Designing an antibody against Gilvimarinus TusC

The target is TusC, a sulfurtransferase complex subunit from Gilvimarinus, and the sequence used may be just one domain of it. The site lies mostly in its C-terminal portion, where helices, loops and a strand present a mix of hydrophobic and charged side chains.

Target sequence: MRDILCISRHSPQSGLLAKEALDTVLAGATFDQSISLLLMDEGVWQACAPLGTELSAFKDLSKNLNVLALYGVDTIYIHANSLKARGLNAHELSSGNTTLLDQADTQALMRDHQHIFSF

Starting antibody Fv: VH: QVQLQQSGPELVRPGVSVKISCKGSGHSFRGFYVHWVRQSHVKSLEWIGVIESSSGDTNYNQRFKGKATMTVDKSSSTAYLELARLTSEDSAIYYCSRGGKGYNFGMDYWGQGTTLTVSS VL: DIMLTQSPLSLPVSLGDQASISCRSSQGLLNRFGNNMLEWYLQKPGQSPKLLIYKASNRISGVPDRFSGSGSGTDFILKISRVEAEDLGVYYCFQIRDYPFTFGGGTKLEIK

Folding the sequences together gives this model.
Amino acid sequence: MRDILCISRHSPQSGLLAKEALDTVLAGATFDQSISLLLMDEGVWQACAPLGTELSAFKDLSKNLNVLALYGVDTIYIHANSLKARGLNAHELSSGNTTLLDQADTQALMRDHQHIFSF
Amino acid sequence: QVQLQQSGPELVRPGVSVKISCKGSGHSFRGFYVHWVRQSHVKSLEWIGVIESSSGDTNYNQRFKGKATMTVDKSSSTAYLELARLTSEDSAIYYCSRGGKGYNFGMDYWGQGTTLTVSS
Amino acid sequence: DIMLTQSPLSLPVSLGDQASISCRSSQGLLNRFGNNMLEWYLQKPGQSPKLLIYKASNRISGVPDRFSGSGSGTDFILKISRVEAEDLGVYYCFQIRDYPFTFGGGTKLEIK
């Protein structure tokens, strides 16, 4: 049984919730909390490195996602159906530290955590 | 450590089907992409297709549609490649592969290869 | 299908030499996210292929820094700064920009 799962549901462009979710995961990992990150819905855009965007939110989030492994967050979970619904292909993901989950595996991930925070 | 163990060599007559297995150890196949590649003396390396281990979703090289069928047994962490209506042109070494840490979609870990010989 | 043309087909070298292997694509490999979707593999005699470089220039963990990939669009190069005996074999480029994914024809790196 893991402790905390953070679900991040928003694109970097839709406000501060994507950054808040990431900051929560980084803070938890820094204090040795058992914490995991799941991207779903519009949150799956966070795993793409946008070409030609000048939005600092995309750059900052992409950079911070890559440092999660340094703090013991070895993988970023991604809801596979959310990718498909948005026409995103797995071979296009920018981060190499990802684990794609179908619906059943996503439910199993949620059951494996005591606390779930949705952003 | 991820290790991929493929089934042994096959010697078959034209027209039959074979099913090659690729069993993963050290990790479940769930959440990974399994690729199939063949290698012949004439055509060198050819990408056959990829299967997403959790959903069973596939993408086939069109040259192998109708020839190849990829499946995964989630409970045994085993991927399968079935080849139908074999001809001598299908004689090759068949590899499975999957991604590793840092590159989930890639072909970082490879099975040892399964030699298929189709002889009349 | 995207066709990859490698040159040279055979590259004889002395140990310690620099080696350069070229891969040219029939279509651009830069994707909508700014990545060149080209990979490099080495197949040593009697072995399965081994991934060296992904996204044109990123070494896989454990690959020595004497291997470097470069290029963009349609033209890509793999360089080996000081060839060692363990580097001998056949090098393949591979594109994952568009389905179906395709390999180059191979470049054999061998001792003079």

Antibody residues are marked HC or LC for the heavy or light chain, and unmarked residues belong to the target. Numbering is sequential along each chain. Every structure and outcome here is a computed prediction, untested by experiment. Each candidate is built on and compared with the incumbent, the best design so far.

Candidate 1. Problem: What happens with HC Asn104His/LC Arg32Ser, in CDR-H3 and CDR-L1? Solution: The pair is disfavored by the calculation. HC Asn104 only grazes Gly96, Thr98 and Leu100, whereas LC Arg32 hydrogen-bonds to the Gly87 backbone and forms a salt bridge with Glu92. Serine lacks the charge and reach for that role, but the mutant cannot be placed reliably and neither mutation can be blamed alone.

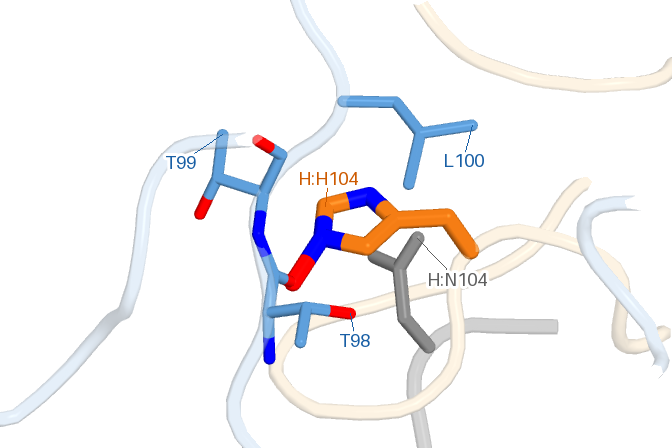
HC Asn104His near Thr98, Thr99 and Leu100, with the old side chain gray, the new one orange and target residues blue. In every panel, a dashed line is a polar contact in that particular model; some don't hold up in repeat predictions, and the text doesn't count them.

Candidate 2. Problem: How does LC Phe33Trp, in CDR-L1, fare? Solution: Predicted affinity is lower. The phenylalanine nestles against Trp45, Cys48, Leu88 and Glu92, a largely hydrophobic patch. Tryptophan may be too bulky there, though the model offers no dependable arrangement to inspect.

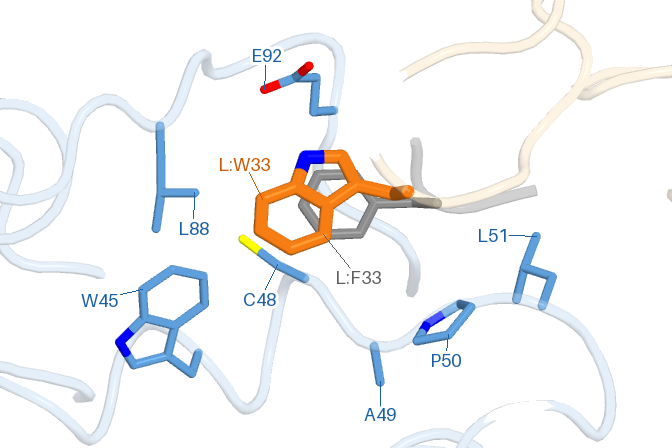
LC Phe33Trp with Trp45, Cys48, Leu88, Glu92 and their neighbors.

Candidate 3. Problem: What does LC Tyr99Leu do in CDR-L3? Solution: It makes a poorer predicted binder. The tyrosine rests against His91, and leucine may be an inadequate substitute for its flat ring. The mutant's position on the target is too uncertain to confirm this.

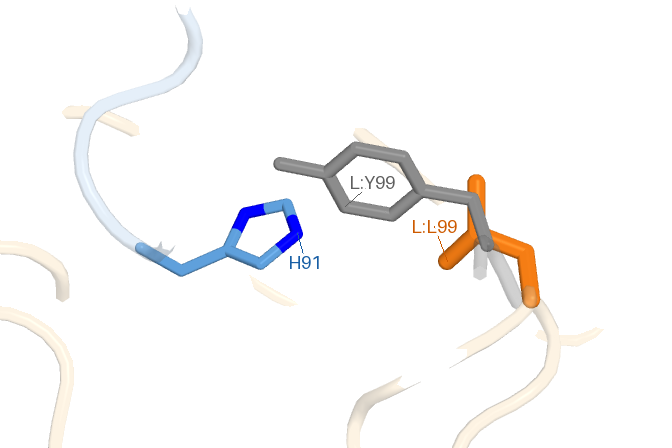
LC Tyr99Leu beside His91.

Candidate 4. Problem: What follows from HC Gly31Val, in CDR-H1? Solution: The modelled interaction gets much stronger. Glycine merely brushes Thr99 and Leu100. Valine lies against Leu100, Leu101 and Asp102, and its backbone hydrogen-bonds to that of Leu100. A small branched side chain probably both covers the leucines and steadies the loop against the target strand. Elsewhere, HC Glu52 gains a salt bridge with Lys84 and HC Asn104 a hydrogen bond to Thr98, while LC Phe101 leaves His91. This candidate becomes the incumbent.

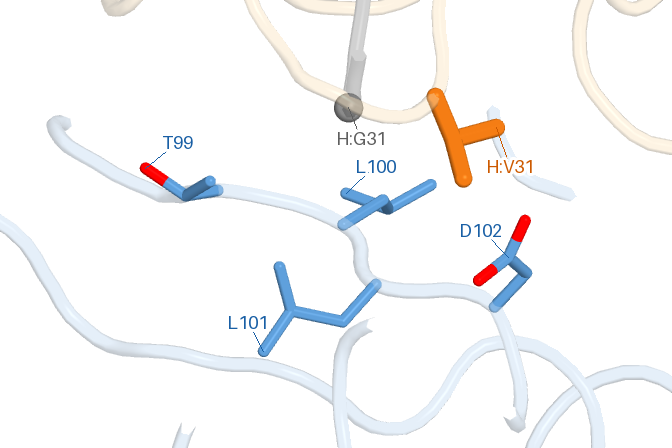
HC Gly31Val alongside Thr99, Leu100, Leu101 and Asp102.

Candidate 5. Problem: Does HC Arg30Lys, next door in CDR-H1, make a difference? Solution: Predicted affinity is essentially unchanged. Arginine skims Thr99, Leu100, Leu101 and Asp105, while lysine settles against Leu101 and Asp105. LC Tyr54 picks up Ser95, but HC Asn104 loses its hydrogen bond to Thr98. These shifts may cancel, and the arginine stays.

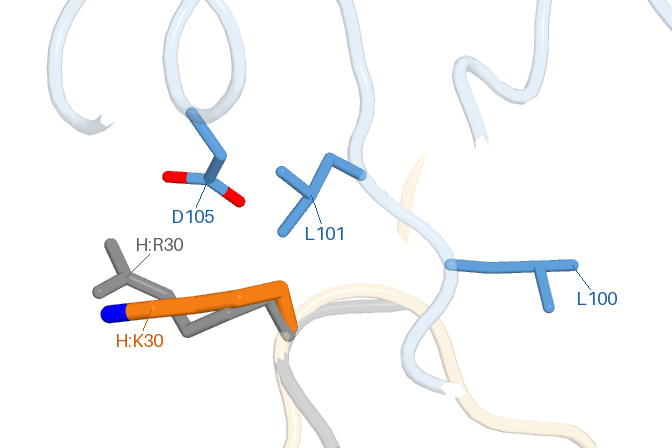
HC Arg30Lys near Leu100, Leu101 and Asp105.

Candidate 6. Problem: What is the effect of HC Tyr33Asp, also in CDR-H1? Solution: It scores far below the incumbent. Tyrosine covers Ala90 and Leu100, and with aspartate no trustworthy complex emerges. A short, charged side chain is presumably a bad match for this nonpolar surface.

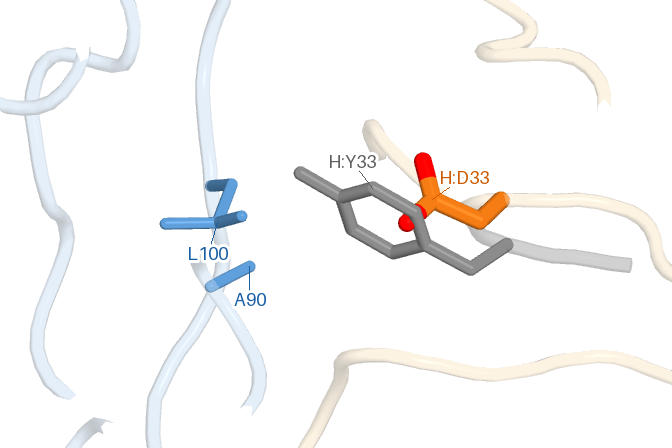
HC Tyr33Asp with Ala90 and Leu100.

Candidate 7. Problem: How does HC Phe29Ser, earlier in the same loop, compare? Solution: It is favored by the calculation and becomes the incumbent. Phenylalanine has only a glancing contact with Thr99, and serine an equally faint one with Asp105. The framework residue HC Lys74 even loses a salt bridge with Asp105. The contacts do not explain the gain, though a smaller residue might let the loop settle differently.

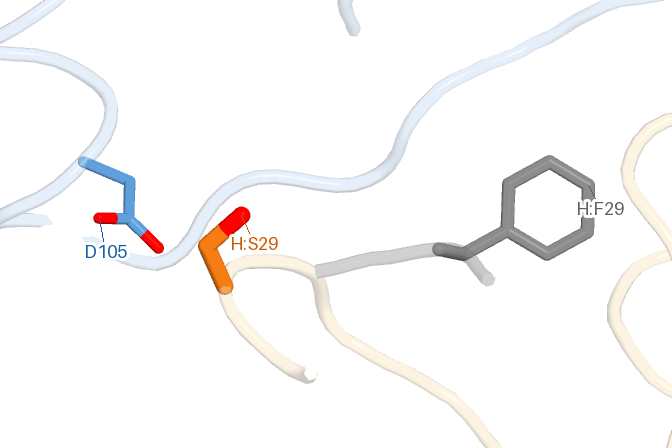
HC Phe29Ser near Asp105, with the old binder superimposed on the new pose.

Candidate 8. Problem: What comes of LC Met37Leu, in CDR-L1? Solution: The modelled interaction gets weaker. Both side chains just reach His91, while HC Lys74 regains Asp105 and LC Phe33 adds contact with Pro50. Nothing here accounts for the decline. Branched leucine may simply fit less comfortably than flexible methionine.

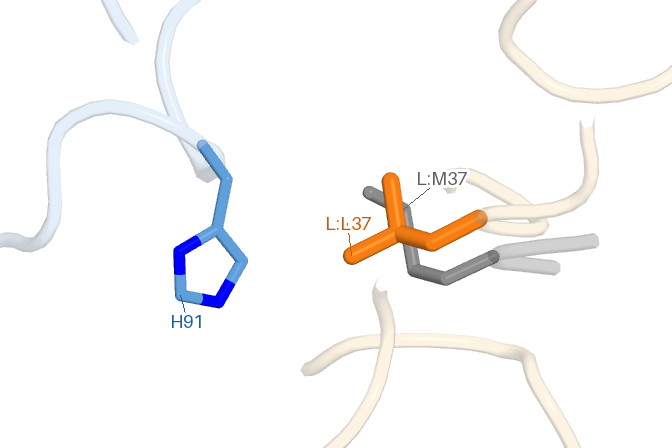
LC Met37Leu beside His91.

Candidate 9. Problem: How does LC Phe33Trp fare on the present incumbent? Solution: Predicted affinity is much lower. Tryptophan keeps the phenylalanine's contacts with Trp45, Cys48, Leu88 and Glu92, extends to Ala49 and Pro50, and hydrogen-bonds to Glu92. However, LC Ile96 comes away from His91. The larger ring may disturb how the light chain sits, which would also fit candidate 2. Added contact does not guarantee a better prediction.

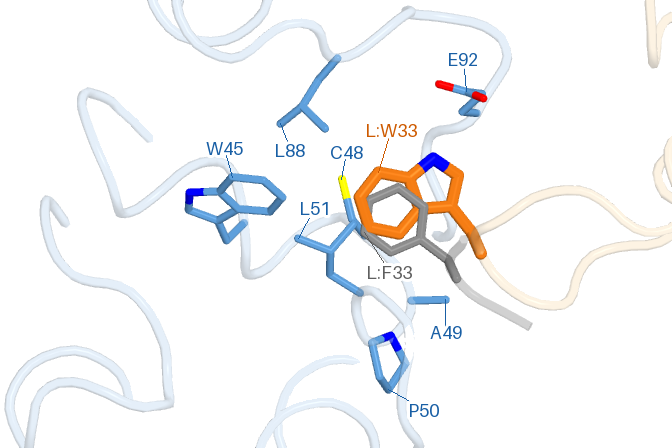
LC Phe33Trp among Trp45, Cys48, Ala49, Pro50, Leu51, Leu88 and Glu92.

Candidate 10. Problem: What does HC Arg30Lys do now that it neighbors HC Ser29? Solution: It scores about level with the incumbent and is not kept. Arginine leans on Thr99, lysine on Leu101 and Asp105. HC Lys74 recovers its salt bridge with Asp105, while HC Asn104 again lets go of Thr98. Either long, positive side chain seems acceptable.

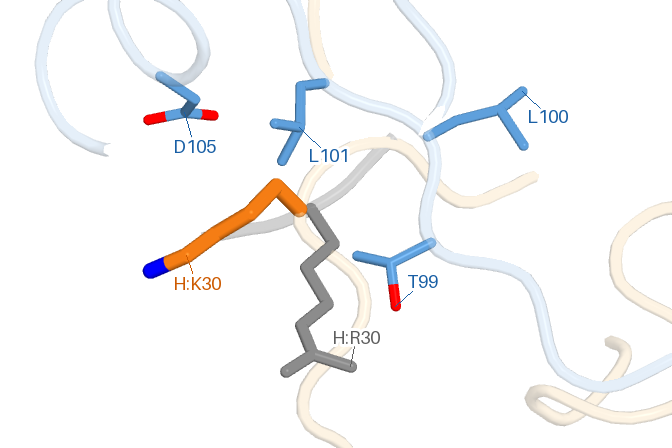
HC Arg30Lys with Thr99, Leu100, Leu101 and Asp105.

Candidate 11. Problem: What results from HC Asp57Tyr, in CDR-H2? Solution: The calculation strongly disfavors it. Aspartate forms a salt bridge with Lys84, whereas tyrosine finds no lasting partner. The hydrogen bonds from HC Ser54 to Asp102 and from HC Asn104 to Thr98 also disappear. Trading a small acid for a large neutral ring probably both removes an attraction and unsettles the heavy chain's fit.

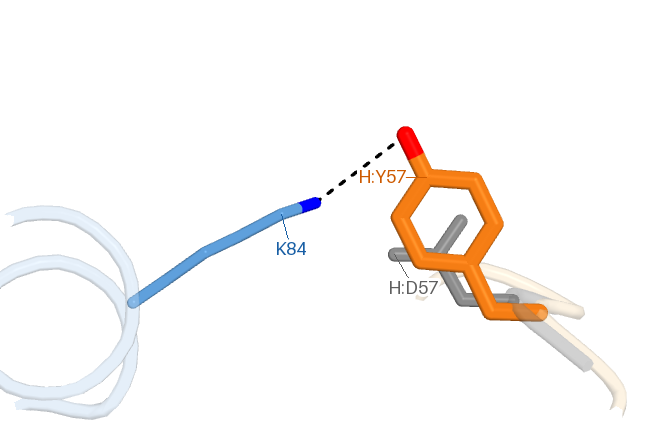
HC Asp57Tyr near Lys84.

Candidate 12. Problem: Does LC Phe101Leu, in CDR-L3, change the picture? Solution: The calculation shows no real preference, so the incumbent stands. Phenylalanine is back against His91 in the incumbent, and leucine makes no persistent target contact. HC Lys74 regains Asp105. This ring appears dispensable.

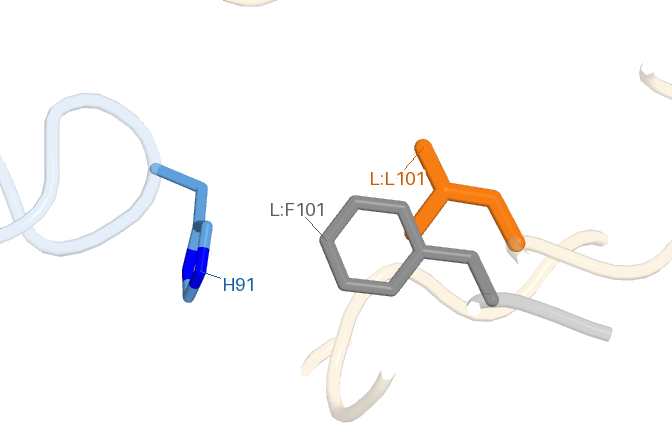
LC Phe101Leu near His91.

Candidate 13. Problem: What about LC Tyr99Asn, in the same loop? Solution: This is a poorer predicted binder. Asparagine does not maintain the tyrosine's contact with His91, and LC Ile96 also loses that histidine, although HC Lys74 regains Asp105. Since both leucine and asparagine fall short, the size or aromatic shape of tyrosine likely matters.

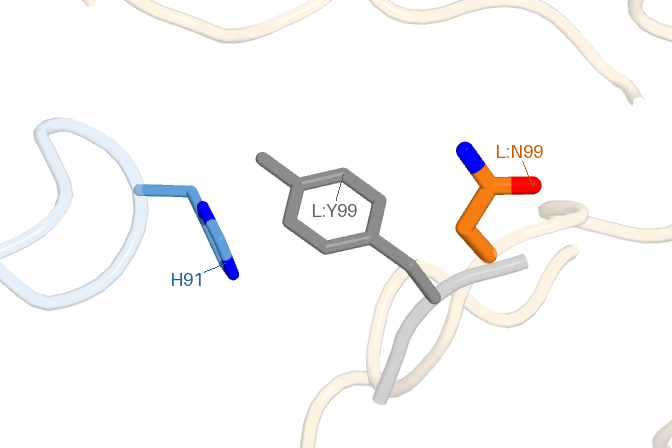
LC Tyr99Asn near His91.

Candidate 14. Problem: Where does LC Asn35Ser, in CDR-L1, lead? Solution: The modelled interaction stays about as strong, and the mutation is dropped. Asparagine hydrogen-bonds to the Leu51 backbone, while the shorter serine holds no stable contact. Either that bond contributes little, or the returning salt bridge between HC Lys74 and Asp105 offsets its loss.

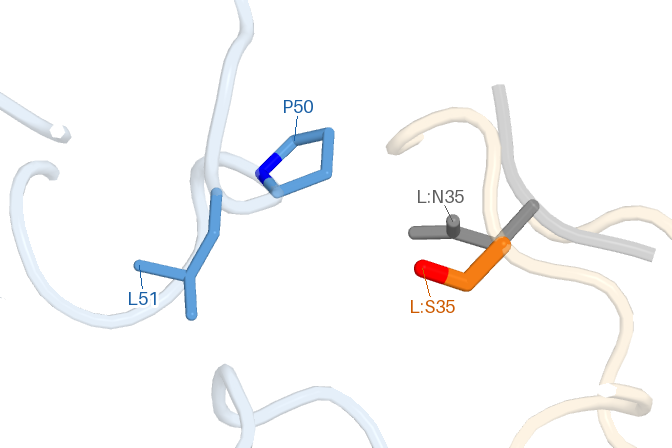
LC Asn35Ser near Pro50 and Leu51.

Candidate 15. Problem: What happens with HC Gly102Gln/LC Asn35Gln, in CDR-H3 and CDR-L1? Solution: Predicted affinity is higher, and both mutations are kept. HC Gly102 grazes Ser95, Gly96 and Asn97, and its replacement grazes only Asn97. The longer LC Gln35 hydrogen-bonds to the backbone of Glu92 instead of Leu51. Salt bridges form from HC Lys101 to Asp74 and from HC Lys74 to Asp105, and LC Phe33 gains Pro50, while LC Ile96 leaves His91. The new polar contacts may help, but neither mutation is tested alone, so the credit cannot be divided.

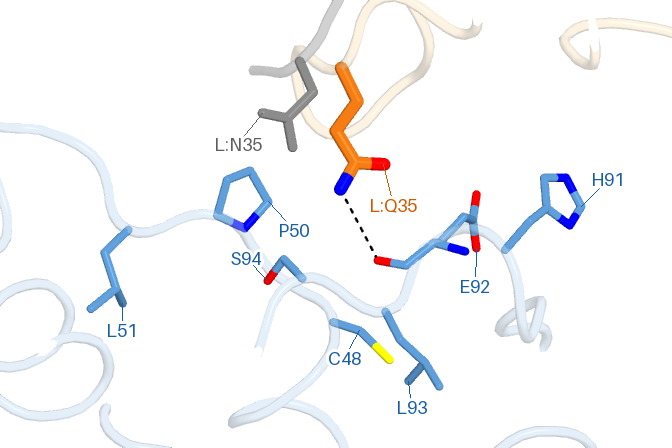
LC Asn35Gln with Leu51, Glu92 and surrounding target residues.

The best design overall is candidate 15, carrying HC Phe29Ser/HC Gly31Val/HC Gly102Gln/LC Asn35Gln. It is a far better predicted binder than the starting antibody, though its modelled interface is only moderately certain.

Final sequence: VH: QVQLQQSGPELVRPGVSVKISCKGSGHSSRVFYVHWVRQSHVKSLEWIGVIESSSGDTNYNQRFKGKATMTVDKSSSTAYLELARLTSEDSAIYYCSRGGKQYNFGMDYWGQGTTLTVSS VL: DIMLTQSPLSLPVSLGDQASISCRSSQGLLNRFGQNMLEWYLQKPGQSPKLLIYKASNRISGVPDRFSGSGSGTDFILKISRVEAEDLGVYYCFQIRDYPFTFGGGTKLEIK

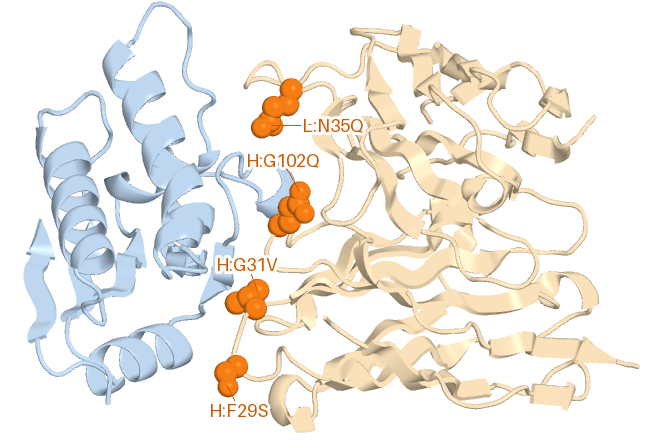
The final complex, with the target pale blue, the binder pale orange and the side chains that differ from the start as orange spheres.

What does this target want from a binder? Along the strand from Thr98 to Leu101, the predictions favor hydrophobic cover combined with hydrogen bonds. HC Val31 supplies both, HC Tyr33 covers Ala90 and Leu100, and HC Lys101 and HC Asn104 bond to Thr98. The patch around Trp45 and Leu88 suits a ring the size of LC Phe33. His91 is met by HC Phe105 and LC Met37, and nearby LC Tyr99 is preferred to smaller residues even though it is not a main contact in the final model.

Around these surfaces, the favored design matches charges: HC Glu52 with Lys84, HC Lys74 with Asp102 and Asp105, HC Lys101 with Asp74, and LC Arg32 with Glu92. The predictions also prefer serine to phenylalanine at HC 29, and tolerate lysine at HC 30, leucine at LC 101 and serine at LC 35. They argue against tryptophan at LC 33, aspartate at HC 33, tyrosine in place of the acid at HC 57, leucine at LC 37, and leucine or asparagine at LC 99.